Q: The target is a GYD domain-containing protein from Verrucomicrobiota: MKRCITLLKFTEKGSAHIKESTSRAHAFDALAEKSGVKVEGQFWTIGHYDGALVLAADSEAKILHLLASLAALGNVRTETLQAFTDKEFVLRPPLGLDR

The starting binder is a nanobody, numbered sequentially: QVQLVETGGGLVQAGGSLRLSCAASGNISGIVLTGWYRQAPGKQRELVAAIFYDGKTKYADSVQGRFTISRDNAKNAVYLQMNSLTPEDTAVYFCNALKIINSRTFTFEQYWGQGTQVTVSS

Predicted structure:
């Protein structure tokens, strides 16, 4: 199981049409289902980022396909973090502690 | 740092066919998705077809079964074969490439071609 947290920032295009953001989120759920990616969380946020996704799939390629498709729409830019549950973290040593 | 050049547009009668080509040059390592978008006057730019690095394809519903996207890795080119054209397919067609610039964070950058006009006469 591959899991990530994807942080989102609206582009200029995405900000100009902010009222459509909830319908875009519903379209994203459908796209994720077709891509074989589970959306474990979906949030609009206040602060440095405008949103966050928690995604899980059985391969990294499925997540890449989904996030590439999202980026291609031009409404958001993404910054993705590898994520681990406590069970998953035990199987993988910590990375990038000095970053 | 990626240049995309479209060719193959023009005027064609309804029911006819055209083949568009998109040649990529420059720093093309890391392109994960290449596709065709179109924009008719007064309308938003919309996805027509796309092909992923692993060969998986996607099509807009309006072109499914009529258009075929393909790739020639040796030439760094992507093609759109457009069959059974109708006046509603009239638009400027743009090539787009999505490059992964950080594979650890899945961070992407888009590049656009200049566009090529396709006009389908009745």
């Amino acid at each position: 199981m591959k899991r990530c947290i994807t942080l989102l920032k609206f582009t200029e295009k995405g900000s100009a049409h902010i009222k459509e953001s909830t319908s875009r989120a519903h379209a994203f759920d459908a796209l994720a289902e077709k891509s074989g990616v589970k959306v474990e969380g979906q949030f609009w946020t206040i602060g440095h980022y405008d949103g966050a996704l928690v995604l899980a799939a059985d391969s990294e390629a499925k997540i890449l396909h989904l996030l590439a498709s999202l980026a291609a729409l031009g409404n958001v830019r993404t910054e993705t973090l590898q994520a681990f549950t406590d069970k998953e973290f035990v199987l993988r040593p910590p990375l990038g502690l000095d970053r | 740092q990626v240049q995309l050049v479209e060719t193959g547009g023009g005027l064609v009668q309804a029911g006819g066919s055209l083949r568009l080509s998109c040649a990529a040059s420059g720093n093309i390592s890391g392109i994960v998705l290449t596709g065709w978008y179109r924009q008719a006057p007064g309308k938003q730019r919309e996805l027509v077809a796309a092909i992923f690095y692993d060969g998986k394809t996607k099509y807009a519903d309006s072109v499914q079964g009529r258009f075929t996207i393909s790739r020639d890795n040796a030439k760094n080119a992507v093609y759109l074969q457009m069959n059974s054209l109708t006046p509603e397919d009239t638009a400027v067609y743009f090539c787009n490439a999505l490059k992964i610039i950080n594979s650890r964070t899945f961070t992407f950058e888009q590049y656009w071609g200049q566009g090529t006009q396709v006009t389908v006469s009745s």

A: All structures and binding outcomes here are computed predictions, not measurements.

Q: The first variant puts threonine in place of the binder's Phe52 and histidine in place of Tyr53. These CDR2 residues rest against the target's His65 and Leu64, respectively. Does this weaken the interaction?

A: Yes, predicted binding falls sharply, with no reliable pose. The two large rings may be needed to cover this target helix, though their effects cannot be separated.

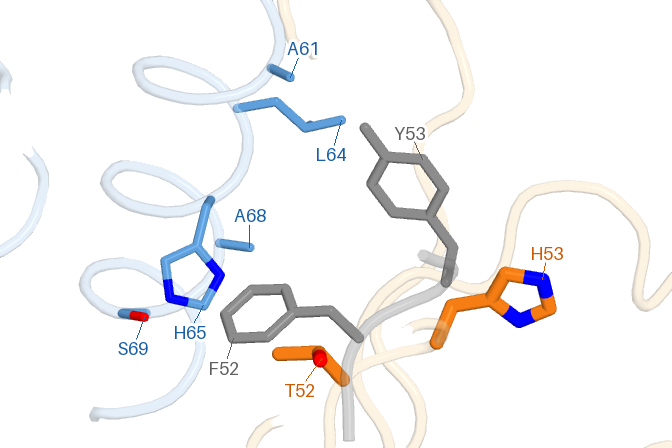
Thr52 and His53 near target Leu64 and His65, with old side chains gray, new ones orange and target residues blue. Throughout, dashed lines are the polar contacts of just the one model drawn; the discussion ignores those that don't recur across predictions.

Q: How does arginine in place of Tyr53, with tyrosine in place of Thr107, compare with the baseline? Tyr53 meets target Leu64, while Thr107, in CDR3, grazes target Thr78.

A: It probably underperforms badly, and the model cannot place it confidently. A charged side chain may suit the nonpolar Leu64 poorly, or Tyr107 may be too bulky.

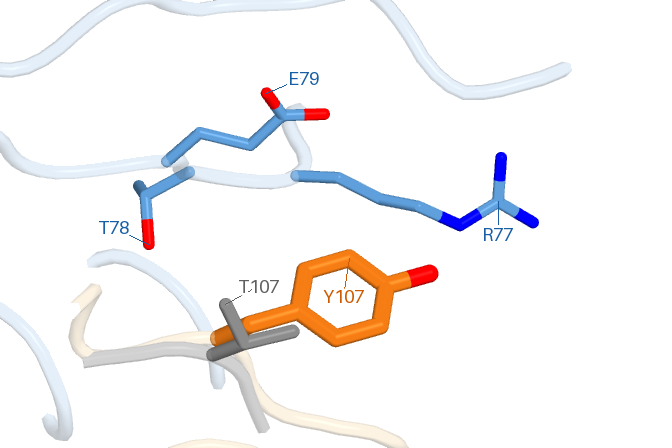
Tyrosine in place of Thr107, beside target Arg77, Thr78 and Glu79.

Q: Lys58 in CDR2 hydrogen-bonds to target Ser69, and Gln110 in CDR3 to the backbone of target Ala71 and Ala72. Do aspartate in place of Lys58 and asparagine in place of Gln110 make the binder stickier?

A: Yes, it is predicted to be stickier, and becomes the baseline. Asp58 forms a salt bridge with target Lys34, Asn110 keeps the Ala71 bond, and framework Gln44 gains a hydrogen bond to target Glu20. Turning a positive charge negative near a lysine plausibly helps, though neither change is isolated.

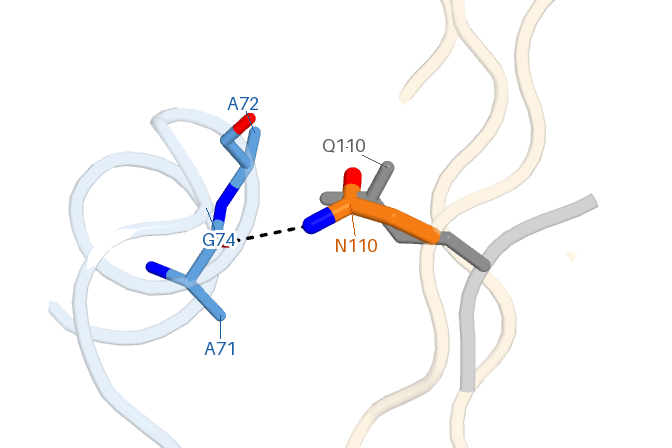
Asparagine in place of Gln110, near target Ala71, Ala72 and Gly74.

Q: Phe106 in CDR3 nestles among target Glu60, Ile63, Leu64, Leu67 and Thr80, and Asn110 bonds to Ala71. Tell me plainly whether tyrosine in place of Phe106, with valine in place of Asn110, helps or harms.

A: It harms predicted binding. Tyr106 keeps all those neighbors but Glu60, Val110 only brushes Ala71, and the binder's Gln44 loses its bond. The added hydroxyl may fit poorly in a largely nonpolar site, while valine's side chain cannot hydrogen-bond.

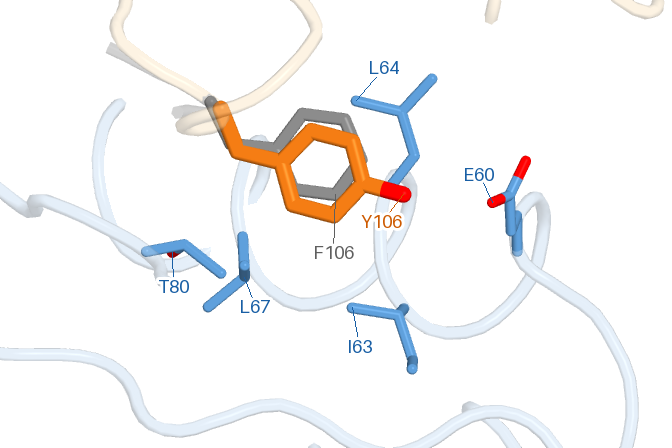
Tyrosine in place of Phe106, among target Glu60, Ile63, Leu64, Leu67 and Thr80.

Q: In CDR3, Leu98 lies against target Ala68 and Ala71, and Thr105 bonds to target Thr80 through the backbone. Do glycine in place of Leu98 and aspartate in place of Thr105 weaken the interaction?

A: Yes, the modelled interaction weakens. Gly98 makes no lasting contact and the Gln44 bond goes, while Asp105 keeps the backbone-to-backbone bond with Thr80 but loses a second one. Uncovering the two alanines is a likely cost.

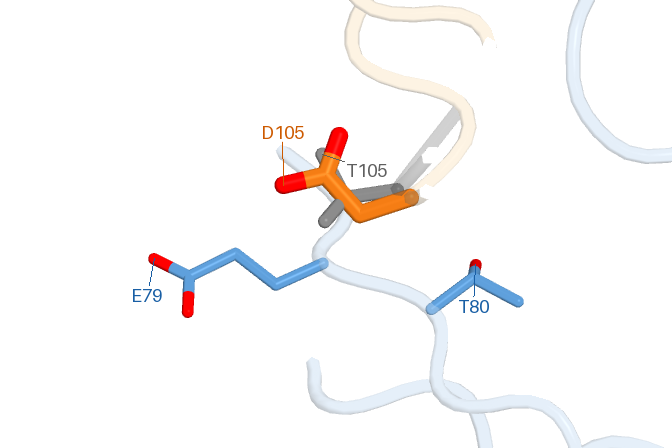
Aspartate in place of Thr105, beside target Glu79 and Thr80.

Q: How does leucine in place of both Phe106 and Asn110 compare? Phe106 sits by target Ile63, Leu64 and Leu67, and Asn110 bonds to Ala71.

A: It probably outperforms the baseline, and both changes carry forward. Leu106 touches fewer residues, keeping Leu67, Thr80 and a backbone bond to Thr78. Leu110 trades its hydrogen bond for contact with Ala72, and the binder's Thr107 now meets target Glu79. Nonpolar contact at Ala72 or a better-seated loop could explain the gain.

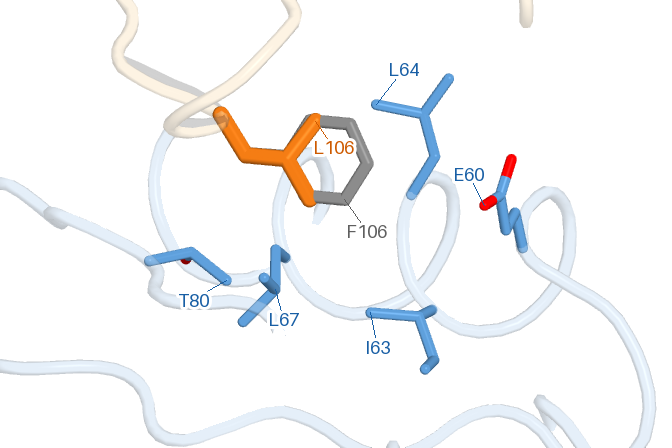
Leucine in place of Phe106, with target Glu60, Ile63, Leu64, Leu67 and Thr80.

Q: Phe52 covers target His65, and Leu110 covers Ala72. Do isoleucine in place of Phe52 and glycine in place of Leu110 make the binder stickier?

A: No, it is predicted to be far less sticky, without a dependable pose. Isoleucine lacks a flat ring to lay against histidine and glycine has no side chain, so both contacts may suffer.

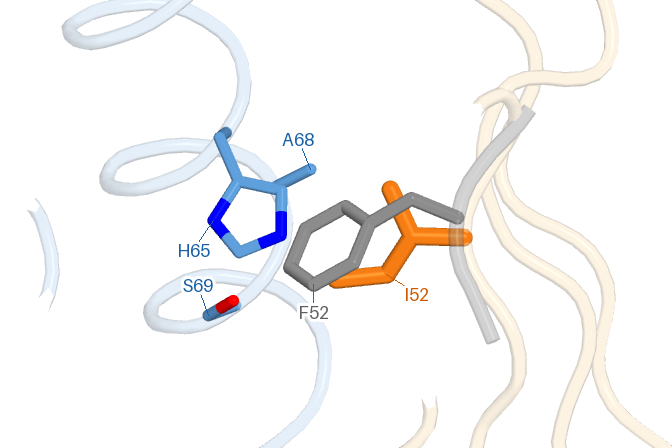
Isoleucine in place of Phe52, near target His65, Ala68 and Ser69.

Q: Tyr59 in CDR2 skims target Lys34, and Thr107 touches Glu79. Does arginine in place of Tyr59, with isoleucine in place of Thr107, help or harm?

A: Neither, really, in the prediction, so the baseline stays. Arg59 finds no steady partner, Ile107 still meets Glu79, and the binder's Leu106 slips off Leu67. Both changed positions seem tolerant, perhaps because they are peripheral.

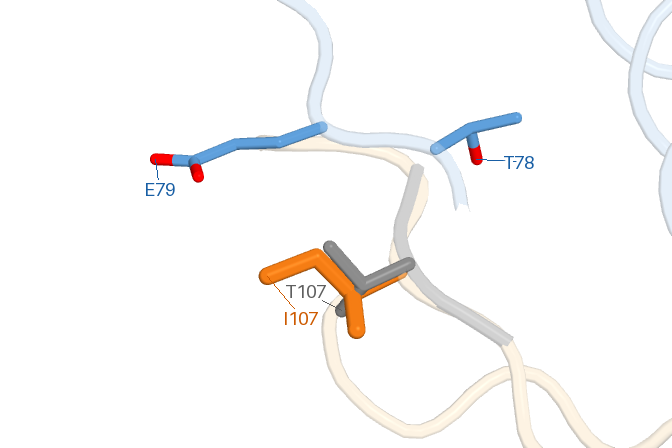
Isoleucine in place of Thr107, beside target Thr78 and Glu79.

Q: Tyr53 leans on target Leu64, and Asn96 in CDR3 hydrogen-bonds to the backbone of Ala72. Do leucine in place of Tyr53 and histidine in place of Asn96 weaken the interaction?

A: Yes, greatly, by the model's estimate. Leu53 loses steady contact, His96 only grazes Ala72, and the binder's Thr107 leaves Glu79. Being nonpolar seems insufficient at position 53, though the lost hydrogen bond may matter as much.

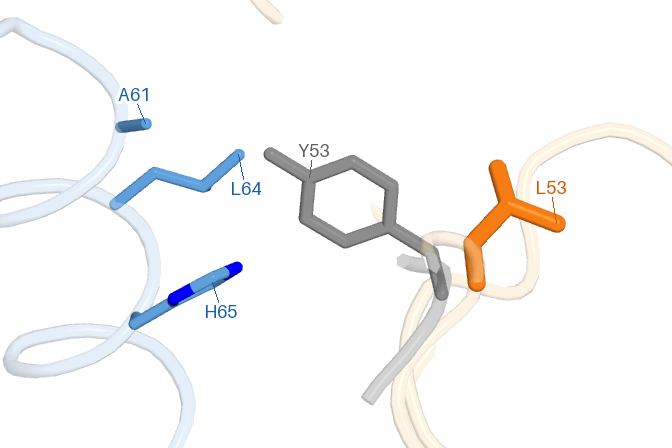
Leucine in place of Tyr53, near target Ala61, Leu64 and His65.

Q: How do valine in place of Phe52 and tyrosine in place of Phe108 compare with the baseline? Phe52 meets target His65, and Phe108, in CDR3, spans Leu64, Leu67, Ala68 and Ala71.

A: They probably underperform by a wide margin, and no trustworthy pose emerges. Valine removes an aromatic contact, and tyrosine may push a hydroxyl into a nonpolar patch.

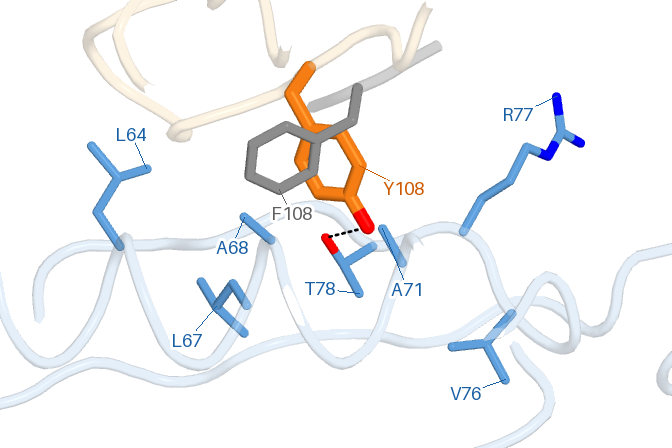
Tyrosine in place of Phe108, near target Leu64, Leu67, Ala68 and Ala71.

Q: Asp58 pairs with target Lys34, and Leu110 rests on Ala72. Does glutamine in place of each make the binder stickier?

A: No, it is expected to be much less sticky. Gln58 loses the salt bridge and merely brushes Ser69. Gln110 still touches Ala72 and bonds to the backbone there and at Ala71, so the missing charge pair is the likelier cause.

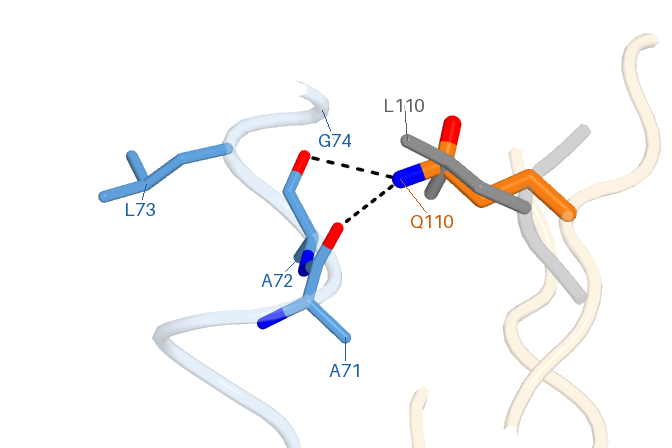
Glutamine in place of Leu110, beside target Ala71, Ala72, Leu73 and Gly74.

Q: Tyr53 contacts target Leu64, and Asp54 hydrogen-bonds to His65. Does asparagine in place of Tyr53, with leucine in place of Asp54, help or harm?

A: It severely harms predicted binding, leaving the pose uncertain. The chemistry seems reversed, with a polar group offered to leucine and a nonpolar one where histidine had a bonding partner.

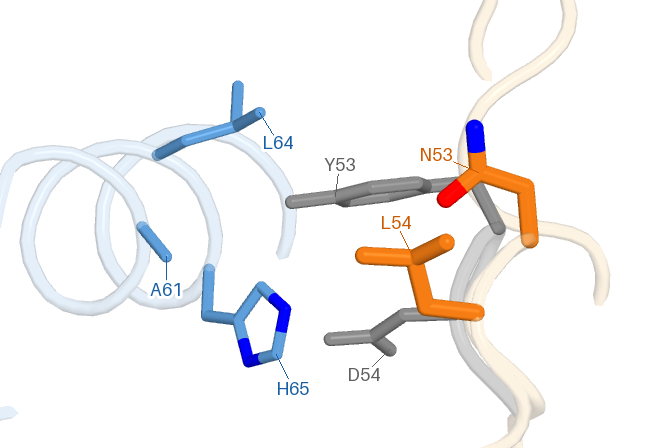
Asn53 and Leu54, laid onto the baseline's pose, near target Ala61, Leu64 and His65.

Q: Do glutamine in place of Tyr53, at target Leu64, and arginine in place of Thr105, whose backbone pairs with Thr80, weaken the interaction?

A: Yes, predicted binding drops steeply, with no convincing placement. Arginine could in principle keep a backbone bond, so suspicion falls on losing Tyr53, as in other poor variants.

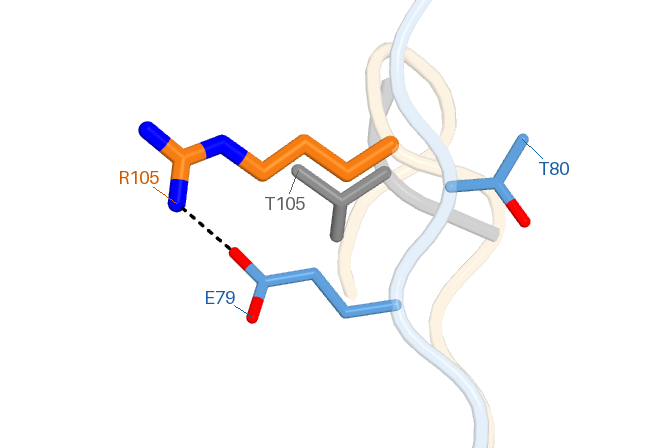
Arginine in place of Thr105, beside target Glu79 and Thr80.

Q: Val32 in CDR1 lightly touches target Ala68, and Leu110 sits on Ala72. How do methionine in place of Val32 and tyrosine in place of Leu110 compare?

A: They probably fall far below the baseline, and the model settles on no pose. Both side chains grow and may crowd the helix, since its small alanines let the binder approach closely.

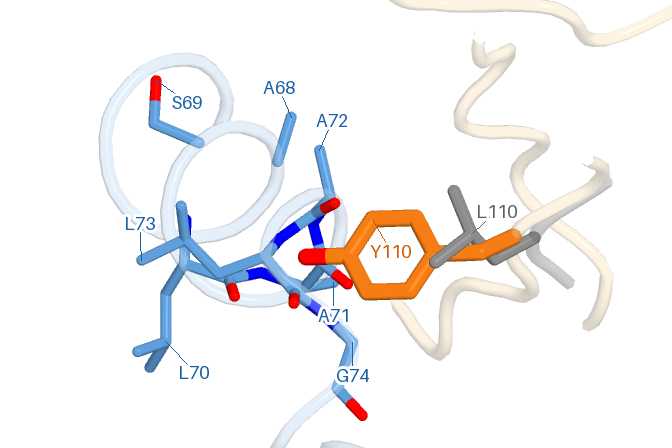
Tyrosine in place of Leu110, laid onto the baseline's pose, near target Ala71 and Ala72.

Q: Lys56 in CDR2 lies against target His65, and Phe108 covers Leu64, Leu67, Ala68 and Ala71. Do leucine in place of Lys56 and serine in place of Phe108 make the binder stickier?

A: No, less sticky in the model. Leu56 keeps His65, but Ser108 only skims Ala71. The binder's Leu106 loses Leu67 and its Thr78 bond, while its Ile100 reaches Leu64. Removing the ring probably leaves a gap that loosens CDR3.

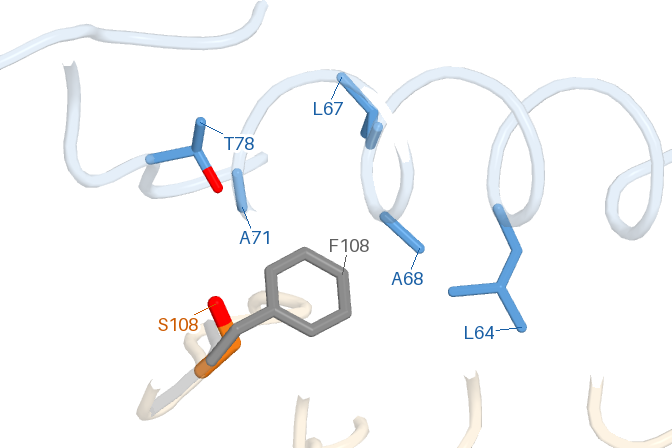
Serine in place of Phe108, near target Leu64, Leu67, Ala68, Ala71 and Thr78.

Q: Does leucine in place of Phe52, at target His65, with asparagine in place of Leu110, at Ala72, help or harm?

A: It harms predicted binding greatly. Leu52 still reaches His65, but the binder's Lys56 no longer does, and Asn110 bonds to the Ala71 backbone. An earlier baseline accommodates Asn110, which points toward the lost ring without proving it.

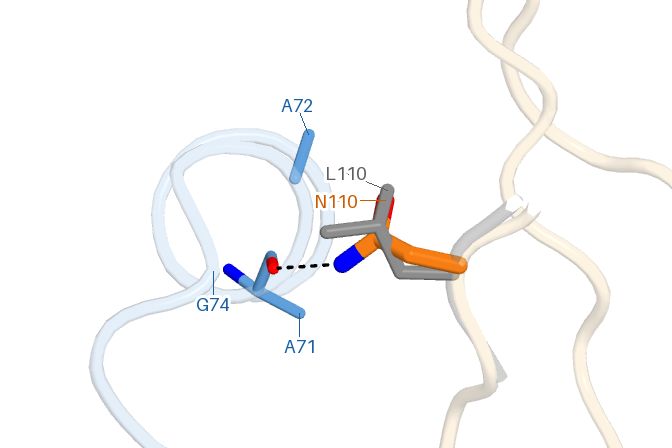
Asparagine in place of Leu110, near target Ala71, Ala72 and Gly74.

Q: Leu33 in CDR1 touches target Ala68, and Asp54 bonds to His65. Does proline in place of each weaken the interaction?

A: Yes, the computed loss is large, and the pose shifts. Neither proline holds a contact. The binder's Tyr53 moves from Leu64 to Ala61, Lys56 leaves His65 and Leu98 leaves Ala71, while Tyr37 picks up Ala72 and Ile100 picks up Leu64. Proline's rigid backbone may distort both loops.

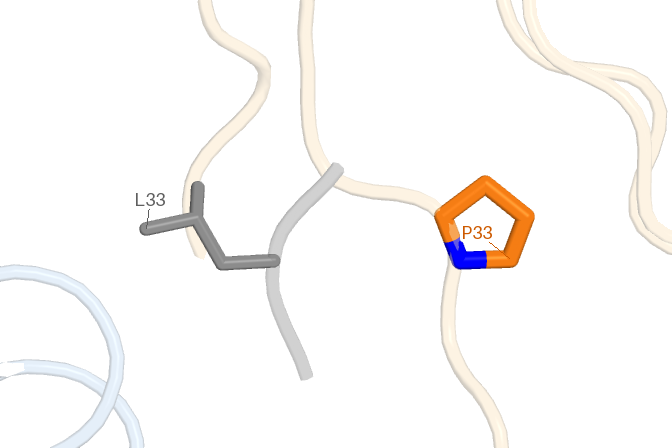
Proline in place of Leu33, with the old binder laid onto the new pose.

Q: Which design is best overall?

A: The one carrying Asp58, Leu106 and Leu110. It is predicted to bind far better than the start, with a moderately confident interface: QVQLVETGGGLVQAGGSLRLSCAASGNISGIVLTGWYRQAPGKQRELVAAIFYDGKTDYADSVQGRFTISRDNAKNAVYLQMNSLTPEDTAVYFCNALKIINSRTLTFELYWGQGTQVTVSS

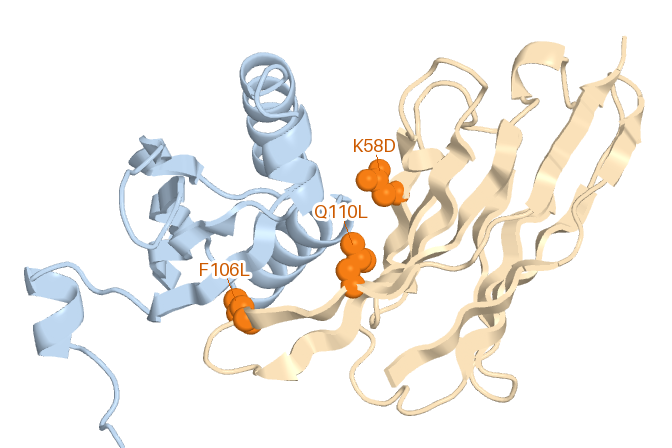
The final complex, target pale blue and binder pale orange, with changed side chains as orange spheres.

Q: What does this target want from a binder?

A: The predictions favor nonpolar cover along the target helix from Leu64 to Ala72, supplied by the binder's Leu33, Leu98, Leu106, Phe108 and Leu110. They favor aromatic Phe52 and Tyr53 against His65 and Leu64, as every variant replacing either fares far worse.

The favored polar anchors are Asp58 opposite target Lys34, Asp54 at His65, Asn96 at Ala72, and backbone bonds from binder positions 105 and 106 to Thr80 and Thr78. Positions 59 and 107 appear more forgiving.

Because the changes come in pairs, individual roles remain inferences. Still, the predictions argue against losing the CDR2 rings or the negative charge at 58, shrinking 98 or 108, and introducing tyrosine at 106, 108 or 110 or proline at 33 and 54.